Q: What is the target, and where does the antibody meet it?

A: It is a cystatin domain-containing protein from Bursaphelenchus, possibly just one domain of it. The site spans the N-terminal segment, two hairpin loops and their adjoining strands. All structures and outcomes here come from computation, not measurement.

Q: These are the starting sequences.

Target: MVGGAMCGGYTEQDPNSAEFKPWVEKAVHNYNKQANHANLHRLVKVHSLHTQVVAGTNYKIKFDVGETNKKNNGNEQINGDEDVSNVKTVTAVIFHQPWTNTEEYKFE

Antibody Fv: VH: EVKLEESGGGLVQPGGSMKLSCVASRFTEDQVLMNWVRQSPEKGLEWVAQILSEMFNSATHYAESVKGRFTISRDDSKSSVYLQMNNLRAEDTGIYYCTGNAFDNWGQGTLVTVSA VL: DIVMTQAAPSVPVTPGESVSISCRSSKSNNDPGYPIELYWFLQRPGQSPQLLIYRVSNRASGVPDRFSGSGSGTAFTLRISRVEAEDVGVYYCMQMLERQTTFGAGTKLELK

Folding the sequences together gives this model.
């Protein structure tokens, strides 16, 4: 089954769809939240999003972020059109189990 | 393709302790979650506990019936999951299975008998 | 507490027949943003449980297409078309909801 979920394995999904775009946004938000970078990073490009059925859903999202000139101090927000430097590729792994309110992030 | 094998079951008196092990043929970074499920003639299948991989800080959840008495743990370098069972009761008797991510892979189980 | 009810404890069947097995949850999933975590398992005699269906209607790897799952709200059904001798065993539903993972008591499929 091409593009469908396989239990225990990763299935490719459309990262721009209404269902999965919010997860890309959460990945970038949590990248900034967990990182000790001086400046906020914004999304530059999404390469892929995969899902895995666990007890819950595991997301693996590969994307580029770029450093903006906005400070990562809680006082500024990303608009999405900022000039960027130092673009790098990040992979987020997200475990989500809604019925226990569990949402865990790891960046590679 | 990943094989799970439980061990450590046996006969134990009420109030006793026992530690079960589950060895996987390998853990990959895609093995995010492991469970213990038990089975008895009286209660059928019962979920016992889950544990996330070490990359998610080995976060745990327990069935209410075992909370405070059982501890699930893991060692990803040994591809192993454990269940420490304390203050055992007759109703803890059953076959204990470990299972993977979406309950899509089960070991053959190890029998625990709690009897005076 | 969530209770999963399989009303029929056993179902006799002749090979080649089609059969349905019912499972009812005491509570519905009222969160439309997330999938219903309703699963079906087969335990053949002397074996461990085997996943058949995950998230109501998705067949696990290697499960023949004569198995299908359906349902919503509190009522779920496993359908087995053209039952074969290898399908004998106990069928369990399971749901993960409200911090609980709960199995039904099982329905035994027996050859006549």
């Amino acid at each position: 089954m091409v593009g469908g979920a396989m239990c225990g394995g990763y299935t490719e999904q459309d990262p721009n769809s209404a269902e999965f775009k919010p997860w890309v946004e959460k990945a970038v938000h949590n990248y900034n939240k967990q990182a000790n970078h001086a400046n906020l990073h914004r999304l530059v490009k999404v390469h892929s999003l995969h899902t895995q059925v666990v007890a819950g859903t595991n997301y693996k999202i590969k994307f580029d972020v770029g450093e903006t000139n906005k400070k990562n101090n809680g006082n500024e927000q990303i608009n999405g059109d900022e000039d960027v430097s130092n673009v790098k590729t990040v992979t987020a792994v997200i475990f989500h189990q809604p019925w226990t309110n569990t949402e865990e992030y790891k960046f590679e | 393709e990943v094989k799970l094998e439980e061990s450590g079951g046996g006969l134990v008196q009420p109030g006793g302790s026992m530690k079960l092990s589950c060895v996987a043929s390998r853990f990959t970074e895609d093995q995010v979650l492991m469970n213990w499920v038990r089975q008895s003639p009286e209660k059928g299948l019962e979920w016992v506990a889950q544990i996330l991989s070490e990359m998610f800080n080995s976060a745990t959840h327990y069935a209410e019936s075992v909370k405070g008495r059982f501890t699930i743990s893991r060692d990803d370098s040994k591809s192993s999951v454990y269940l420490q069972m304390n203050n055992l009761r007759a109703e803890d008797t059953g076959i204990y299975y470990c299972t993977g991510n979406a309950f899509d892979n089960w070991g053959q189980g190890t029998l625990v008998t709690v009897s005076a | 507490d969530i209770v999963m009810t399989q009303a029929a404890p056993s179902v006799p069947v002749t090979p080649g027949e089609s059969v349905s097995i019912s499972c009812r949850s005491s509570k519905s999933n009222n969160d439309p943003g997330y999938p219903i975590e309703l699963y079906w398992f087969l335990q053949r005699p002397g074996q461990s449980p085997q996943l058949l269906i995950y998230r109501v209607s998705n067949r696990a790897s290697g499960v023949p297409d004569r198995f299908s799952g359906s349902g919503s709200g509190t009522a779920f059904t496993l359908r087995i078309s053209r039952v074969e001798a290898e399908d004998v065993g106990v069928y369990y539903c399971m749901q993960m909801l409200e911090r609980q993972t709960t199995f039904g008591a099982g329905t035994k499929l027996e050859l006549k």

How are residues named?

A: Numbering is sequential along each chain. Antibody residues carry HC (heavy chain) or LC (light chain); unlabelled residues are the target's. Each trial is compared with the reference, the best design so far.

Q: What do LC G33Y and LC T101I do in the first trial?

A: The modelled interaction gets stronger, making this the reference. In CDR-L3, isoleucine packs against W99, where threonine has no steady contact. Neither CDR-L1 residue engages the target. Two contacts go, HC A102 with V54 and LC E37 with W99. Hydrophobic packing on tryptophan plausibly helps, though neither replacement is tested alone.

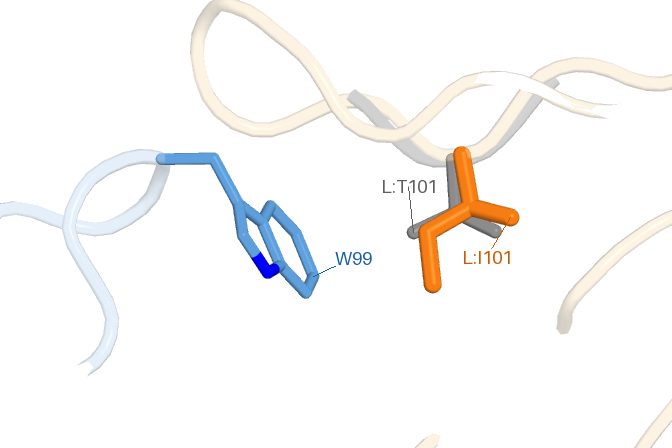
LC T101I beside W99, with the old side chain gray, the new one orange and target residues blue. Only one of the repeated predictions is pictured each time, with dashes for its possible hydrogen bonds; the discussion ignores those that don't recur across predictions.

Q: What about LC D31N with LC R99N?

A: The predicted effect is positive, and both carry forward. In CDR-L3, asparagine keeps arginine's backbone hydrogen bond with W99 but gives up its packing and hydrogen bond with T100. The CDR-L1 position has no steady contact either way, so the contacts leave the gain unexplained.

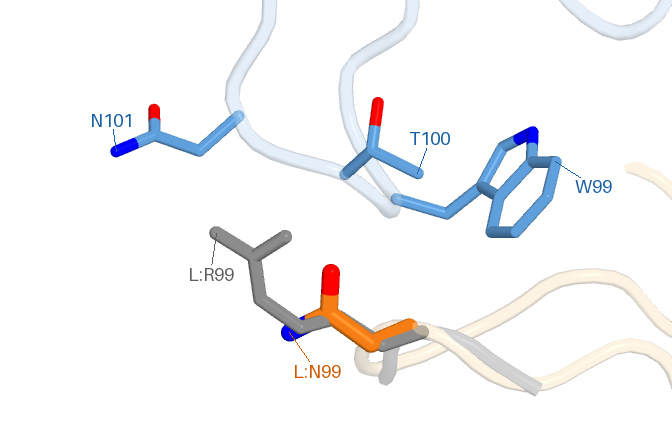
LC R99N with the target's W99, T100 and N101.

Q: And HC V32I with LC N99K?

A: The modelled interaction is essentially unchanged, so the reference stays. The larger CDR-H1 isoleucine adds N58 to valine's contacts with V54 and F95, and LC E37 gains a hydrogen bond to the G56 backbone. Lysine keeps the W99 bond, which needs only main-chain atoms.

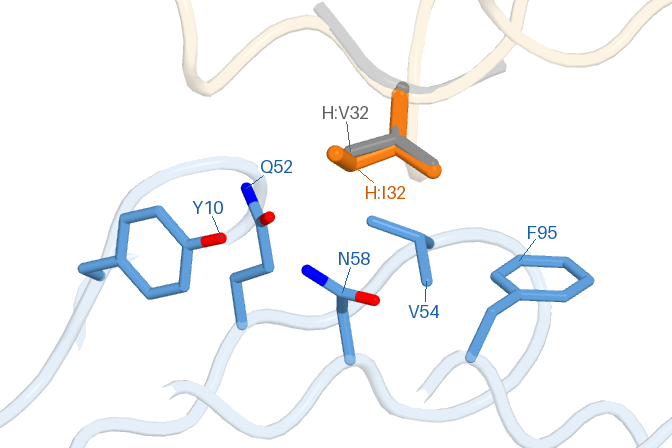
HC V32I among Y10, Q52, V54, N58 and F95.

Q: How do HC L52F and LC Y54E fare?

A: They are expected to hurt badly and are dropped. In CDR-H2, phenylalanine packs on F95 as leucine does, but HC W47, HC Q50 and HC F56 lose contacts with W99, Q97 and V93, perhaps through crowding. The framework glutamate keeps tyrosine's V53 contact, loses C7 and puts charge against a nonpolar patch.

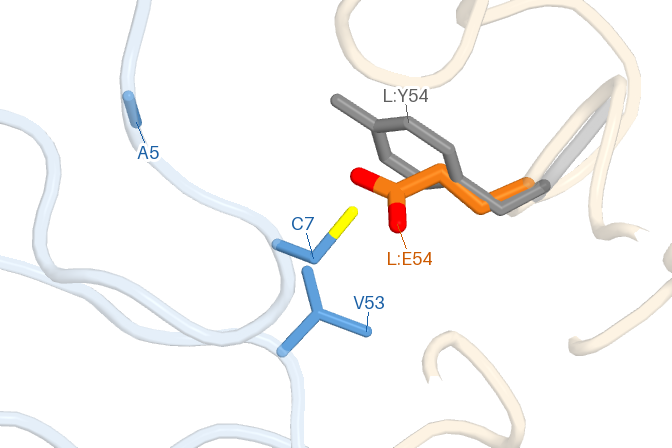
LC Y54E near A5, C7 and V53.

Q: What if HC L52F comes with LC Y39F and LC L97Y?

A: The modelled interaction gets much weaker, and the reference stands. HC F52 reaches Q97 as well as F95, but LC Y34 leaves H96. In CDR-L1, removing the hydroxyl ends a faint V53 contact, while LC position 97 in CDR-L3 still only grazes W99. HC L52F, common to both setbacks, is a suspect.

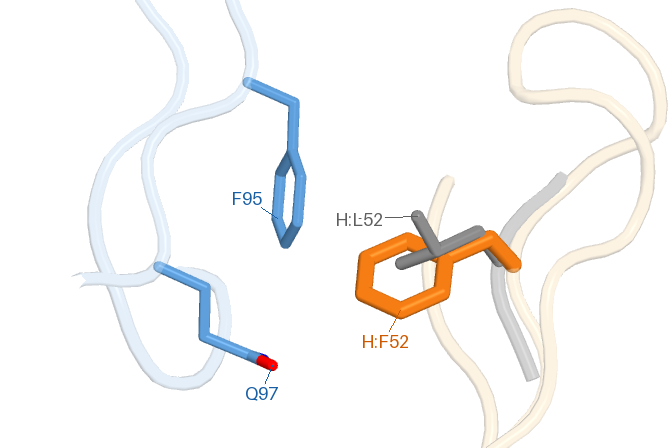
HC L52F beside F95 and Q97.

Q: What follows from HC D30E, HC L52M and LC E37S?

A: The predicted effect is strongly negative, and none is kept. In the reference, HC D30 in CDR-H1 packs on Y10 and makes a backbone hydrogen bond to Q52, HC L52 meets F95, and LC E37 in CDR-L1 brushes A55 and G56. The variant cannot be placed reliably, so the cause stays unclear.

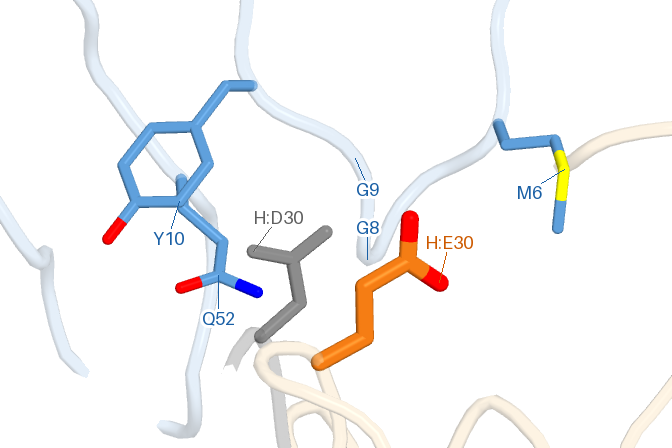
HC D30E with M6, G8, G9, Y10 and Q52.

Q: How about LC Y54V with LC S61E?

A: They are expected neither to help nor to hurt, leaving the reference in place. Valine keeps V53 but loses C7. In CDR-L2, glutamate packs on G3, whereas serine skims A5 and M6. A small hydrophobic residue may suffice beside V53, unless the two replacements offset each other.

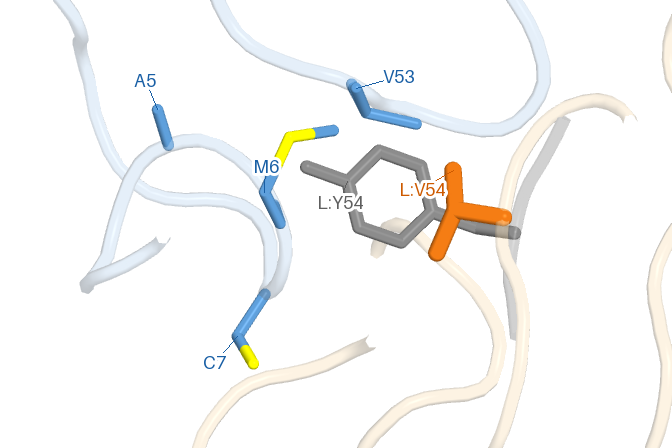
LC Y54V near A5, M6, C7 and V53.

Q: What happens with HC M55F, HC F103L and LC N99A?

A: The modelled interaction gets weaker, so they are discarded. In CDR-H2, phenylalanine matches methionine's contacts with V93, K106 and E108. In CDR-H3, leucine loses a light touch on A55. Alanine preserves the W99 backbone bond. HC W47 comes off W99, which may outweigh new packing on N58 and V54.

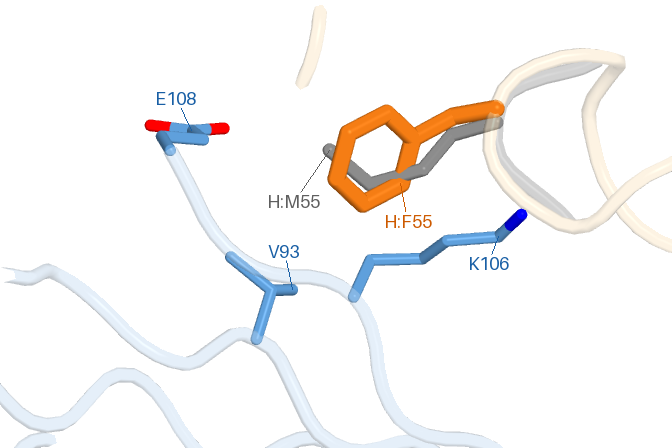
HC M55F against V93, K106 and E108.

Q: And HC L33I with LC R55A?

A: This pair is expected to hurt and is set aside. The CDR-H1 isoleucine keeps F95 but trades A55 for V54, and HC F56 loses V93. In CDR-L2, arginine packs on V53 and hydrogen-bonds to T57 and the G56 backbone. Alanine does none of that, a likely cost.

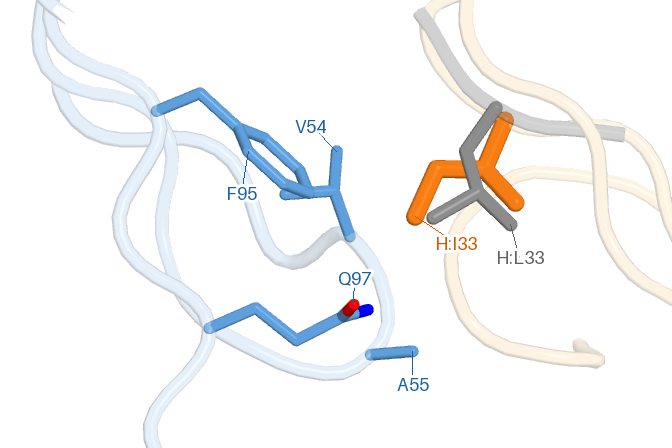
HC L33I among V54, A55, F95 and Q97.

Q: What does the trial of HC L52R and LC R55L show?

A: The predicted effect is negative, so the reference holds. HC R52 keeps F95 and adds a salt bridge with E104, and LC E37 bonds to G56. However, LC L55 barely reaches V53 and cannot supply arginine's hydrogen bonds, while HC W47 loses W99. The gains apparently fail to compensate.

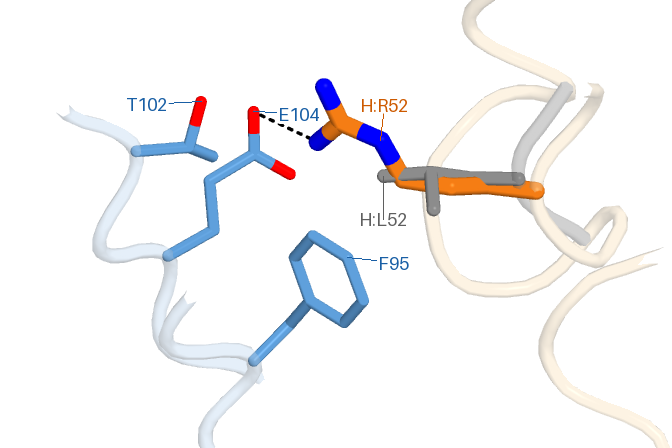
HC L52R with F95, T102 and E104.

Q: What about HC N101G, LC N29H and LC Y34D?

A: The modelled interaction gets stronger, giving a new reference. In CDR-H3, glycine keeps the backbone bond with A55 but sheds asparagine's G8 hydrogen bond and V54 packing. In CDR-L1, aspartate keeps P98 and loses H96, while LC position 29 stays out of contact. HC V32 leaves V54 and F95, and LC E37 gains the G56 bond. Glycine might let the loops settle together, but its share is unknown.

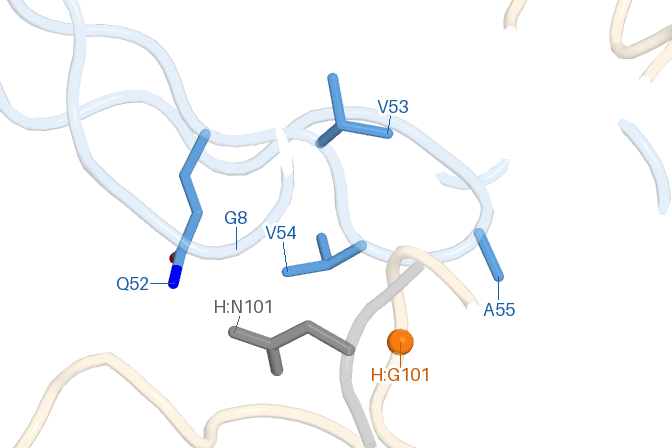
HC N101G near G8, Q52, V53, V54 and A55.

Q: How do HC V32Y, HC N57W and LC R55T turn out?

A: They are expected to hurt severely and are left behind. Tyrosine exchanges valine's N58 packing for a glancing Q52 contact, and the CDR-H2 tryptophan loses asparagine's brush with K106. Threonine forfeits all of arginine's contacts. HC L33 also loses A55, and LC E37 loses G56, suggesting a loosened grip on that loop.

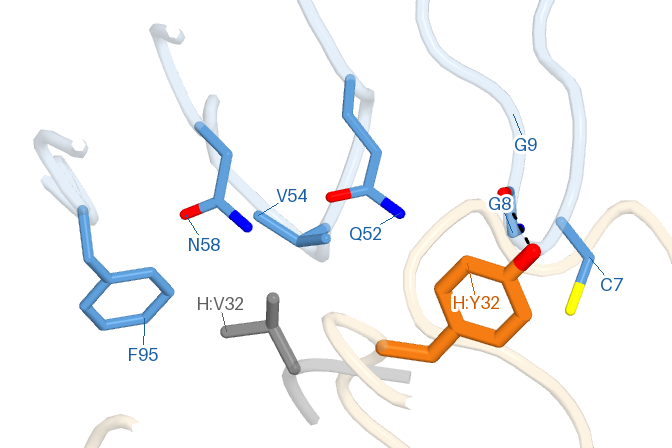
HC V32Y with C7, G8, G9, Q52, V54, N58 and F95.

Q: And LC Y39I with LC R55Y?

A: A strongly negative effect is predicted, and neither stays. LC Y55 reproduces arginine's contacts with V53, G56 and T57, and isoleucine loses only a faint V53 contact. That hardly explains the drop. Arginine's charge or the ring of LC Y39 may matter.

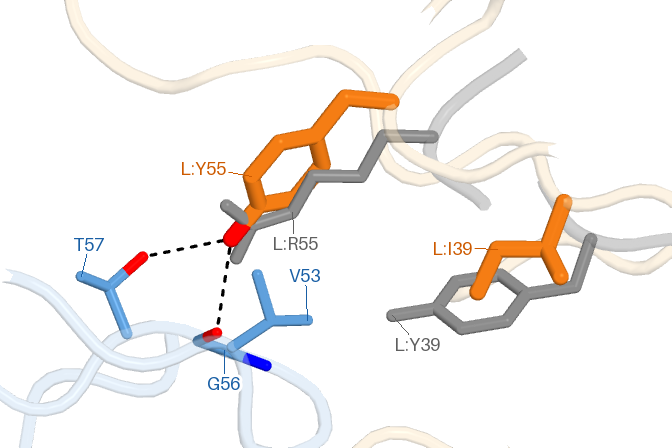
LC R55Y and LC Y39I beside V53, G56 and T57.

Q: What comes of LC D34Y with LC I101F?

A: The modelled interaction gets far weaker, and the reference remains. Tyrosine regains H96 alongside P98, but phenylalanine meets A55 instead of W99. HC W47 and HC Q50 also lose W99, and HC L33 loses V54, although LC E37 picks up W99 and LC N99 picks up T100. The bulky ring may disrupt the tryptophan's pocket.

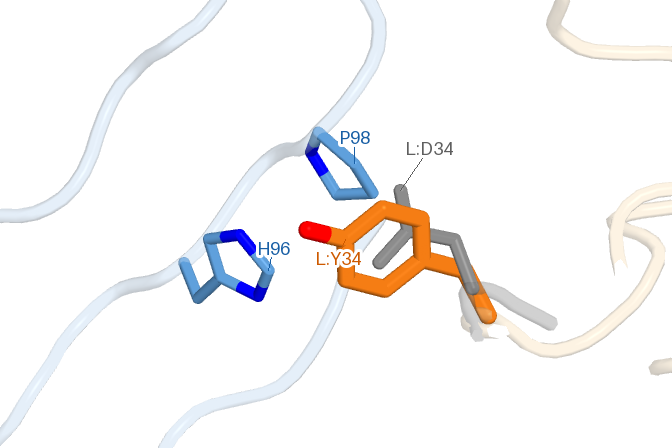
LC D34Y beside H96 and P98.

Q: What about HC Q50G, HC D104L and LC S61D?

A: They are expected to hurt greatly and are not adopted. Glycine removes CDR-H2's hydrogen bond to Q97 and its packing on W99, and the CDR-H3 leucine only grazes C7, where aspartate packs. HC L33 loses V54, A55 and F95. These central losses probably outweigh the gains, which include LC D61 packing on M6.

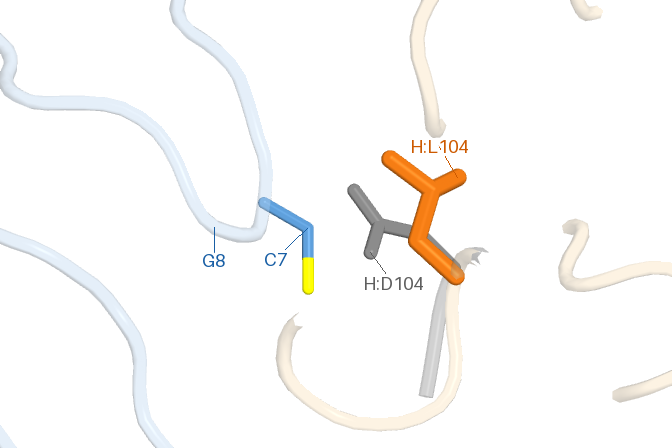
HC D104L near C7 and G8.

Q: And HC D30Y, LC Y54D and LC L97Y?

A: The predicted effect is sharply negative, so the reference is retained. HC Y30 loses the Y10 packing and Q52 bond, merely skimming C7 and Q52. LC position 97 still just brushes W99. LC D54 abandons C7 and V53, and neighbouring LC R55 loses all its contacts, possibly distracted by the new negative charge.

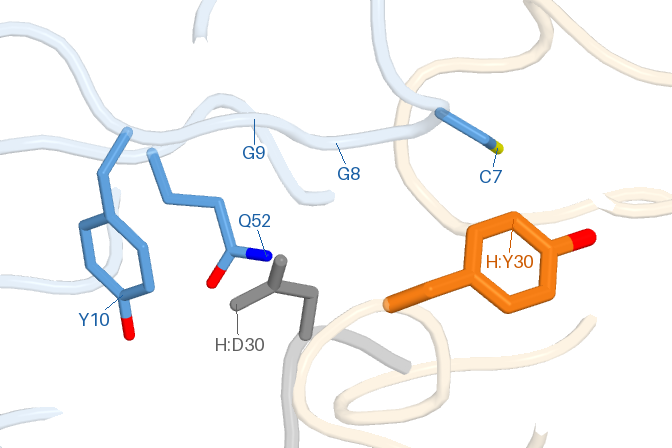
HC D30Y with C7, G8, G9, Y10 and Q52.

Q: Which design is best overall?

A: The one carrying HC N101G and LC N29H, D31N, G33Y, Y34D, R99N and T101I. Its modelled interaction is much stronger than the starting design's, with a confidently predicted interface.

Its sequence: VH: EVKLEESGGGLVQPGGSMKLSCVASRFTEDQVLMNWVRQSPEKGLEWVAQILSEMFNSATHYAESVKGRFTISRDDSKSSVYLQMNNLRAEDTGIYYCTGGAFDNWGQGTLVTVSA VL: DIVMTQAAPSVPVTPGESVSISCRSSKSHNNPYDPIELYWFLQRPGQSPQLLIYRVSNRASGVPDRFSGSGSGTAFTLRISRVEAEDVGVYYCMQMLENQITFGAGTKLELK

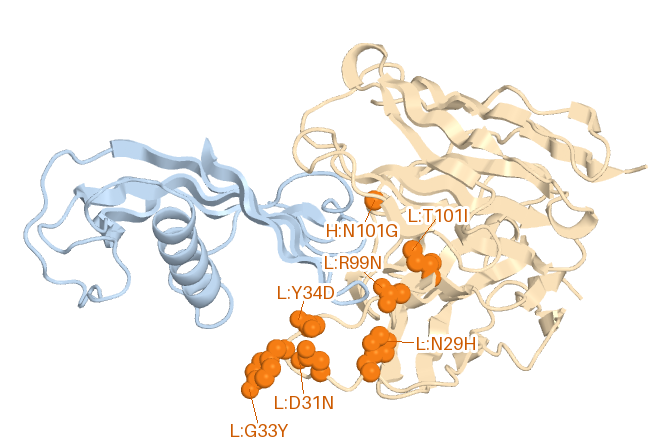
The final complex, with the target pale blue, the antibody pale orange and side chains differing from the start as orange spheres.

Q: What does this target want from a binder?

A: The predictions favor enclosing W99 with HC W47, HC Q50, LC M96 and an aliphatic LC I101, while HC Q50 also bonds to Q97. F95 and V93 take hydrophobic partners, namely HC L33, L52, M55 and F56.

Along V53 to T57, they favor LC R55 for packing and hydrogen bonds, with tyrosine or valine at LC position 54. HC G101 and LC N99 bond through their backbones and need no large side chain. HC D30 and D104 hold the N-terminal segment at Y10 and C7.

Replacing LC R55 or HC L52, or putting an acid at LC position 54, always accompanies a weaker prediction. Bulky rings at HC position 32 or LC position 101 also look risky. These replacements all come in combinations, so individual blame remains an inference.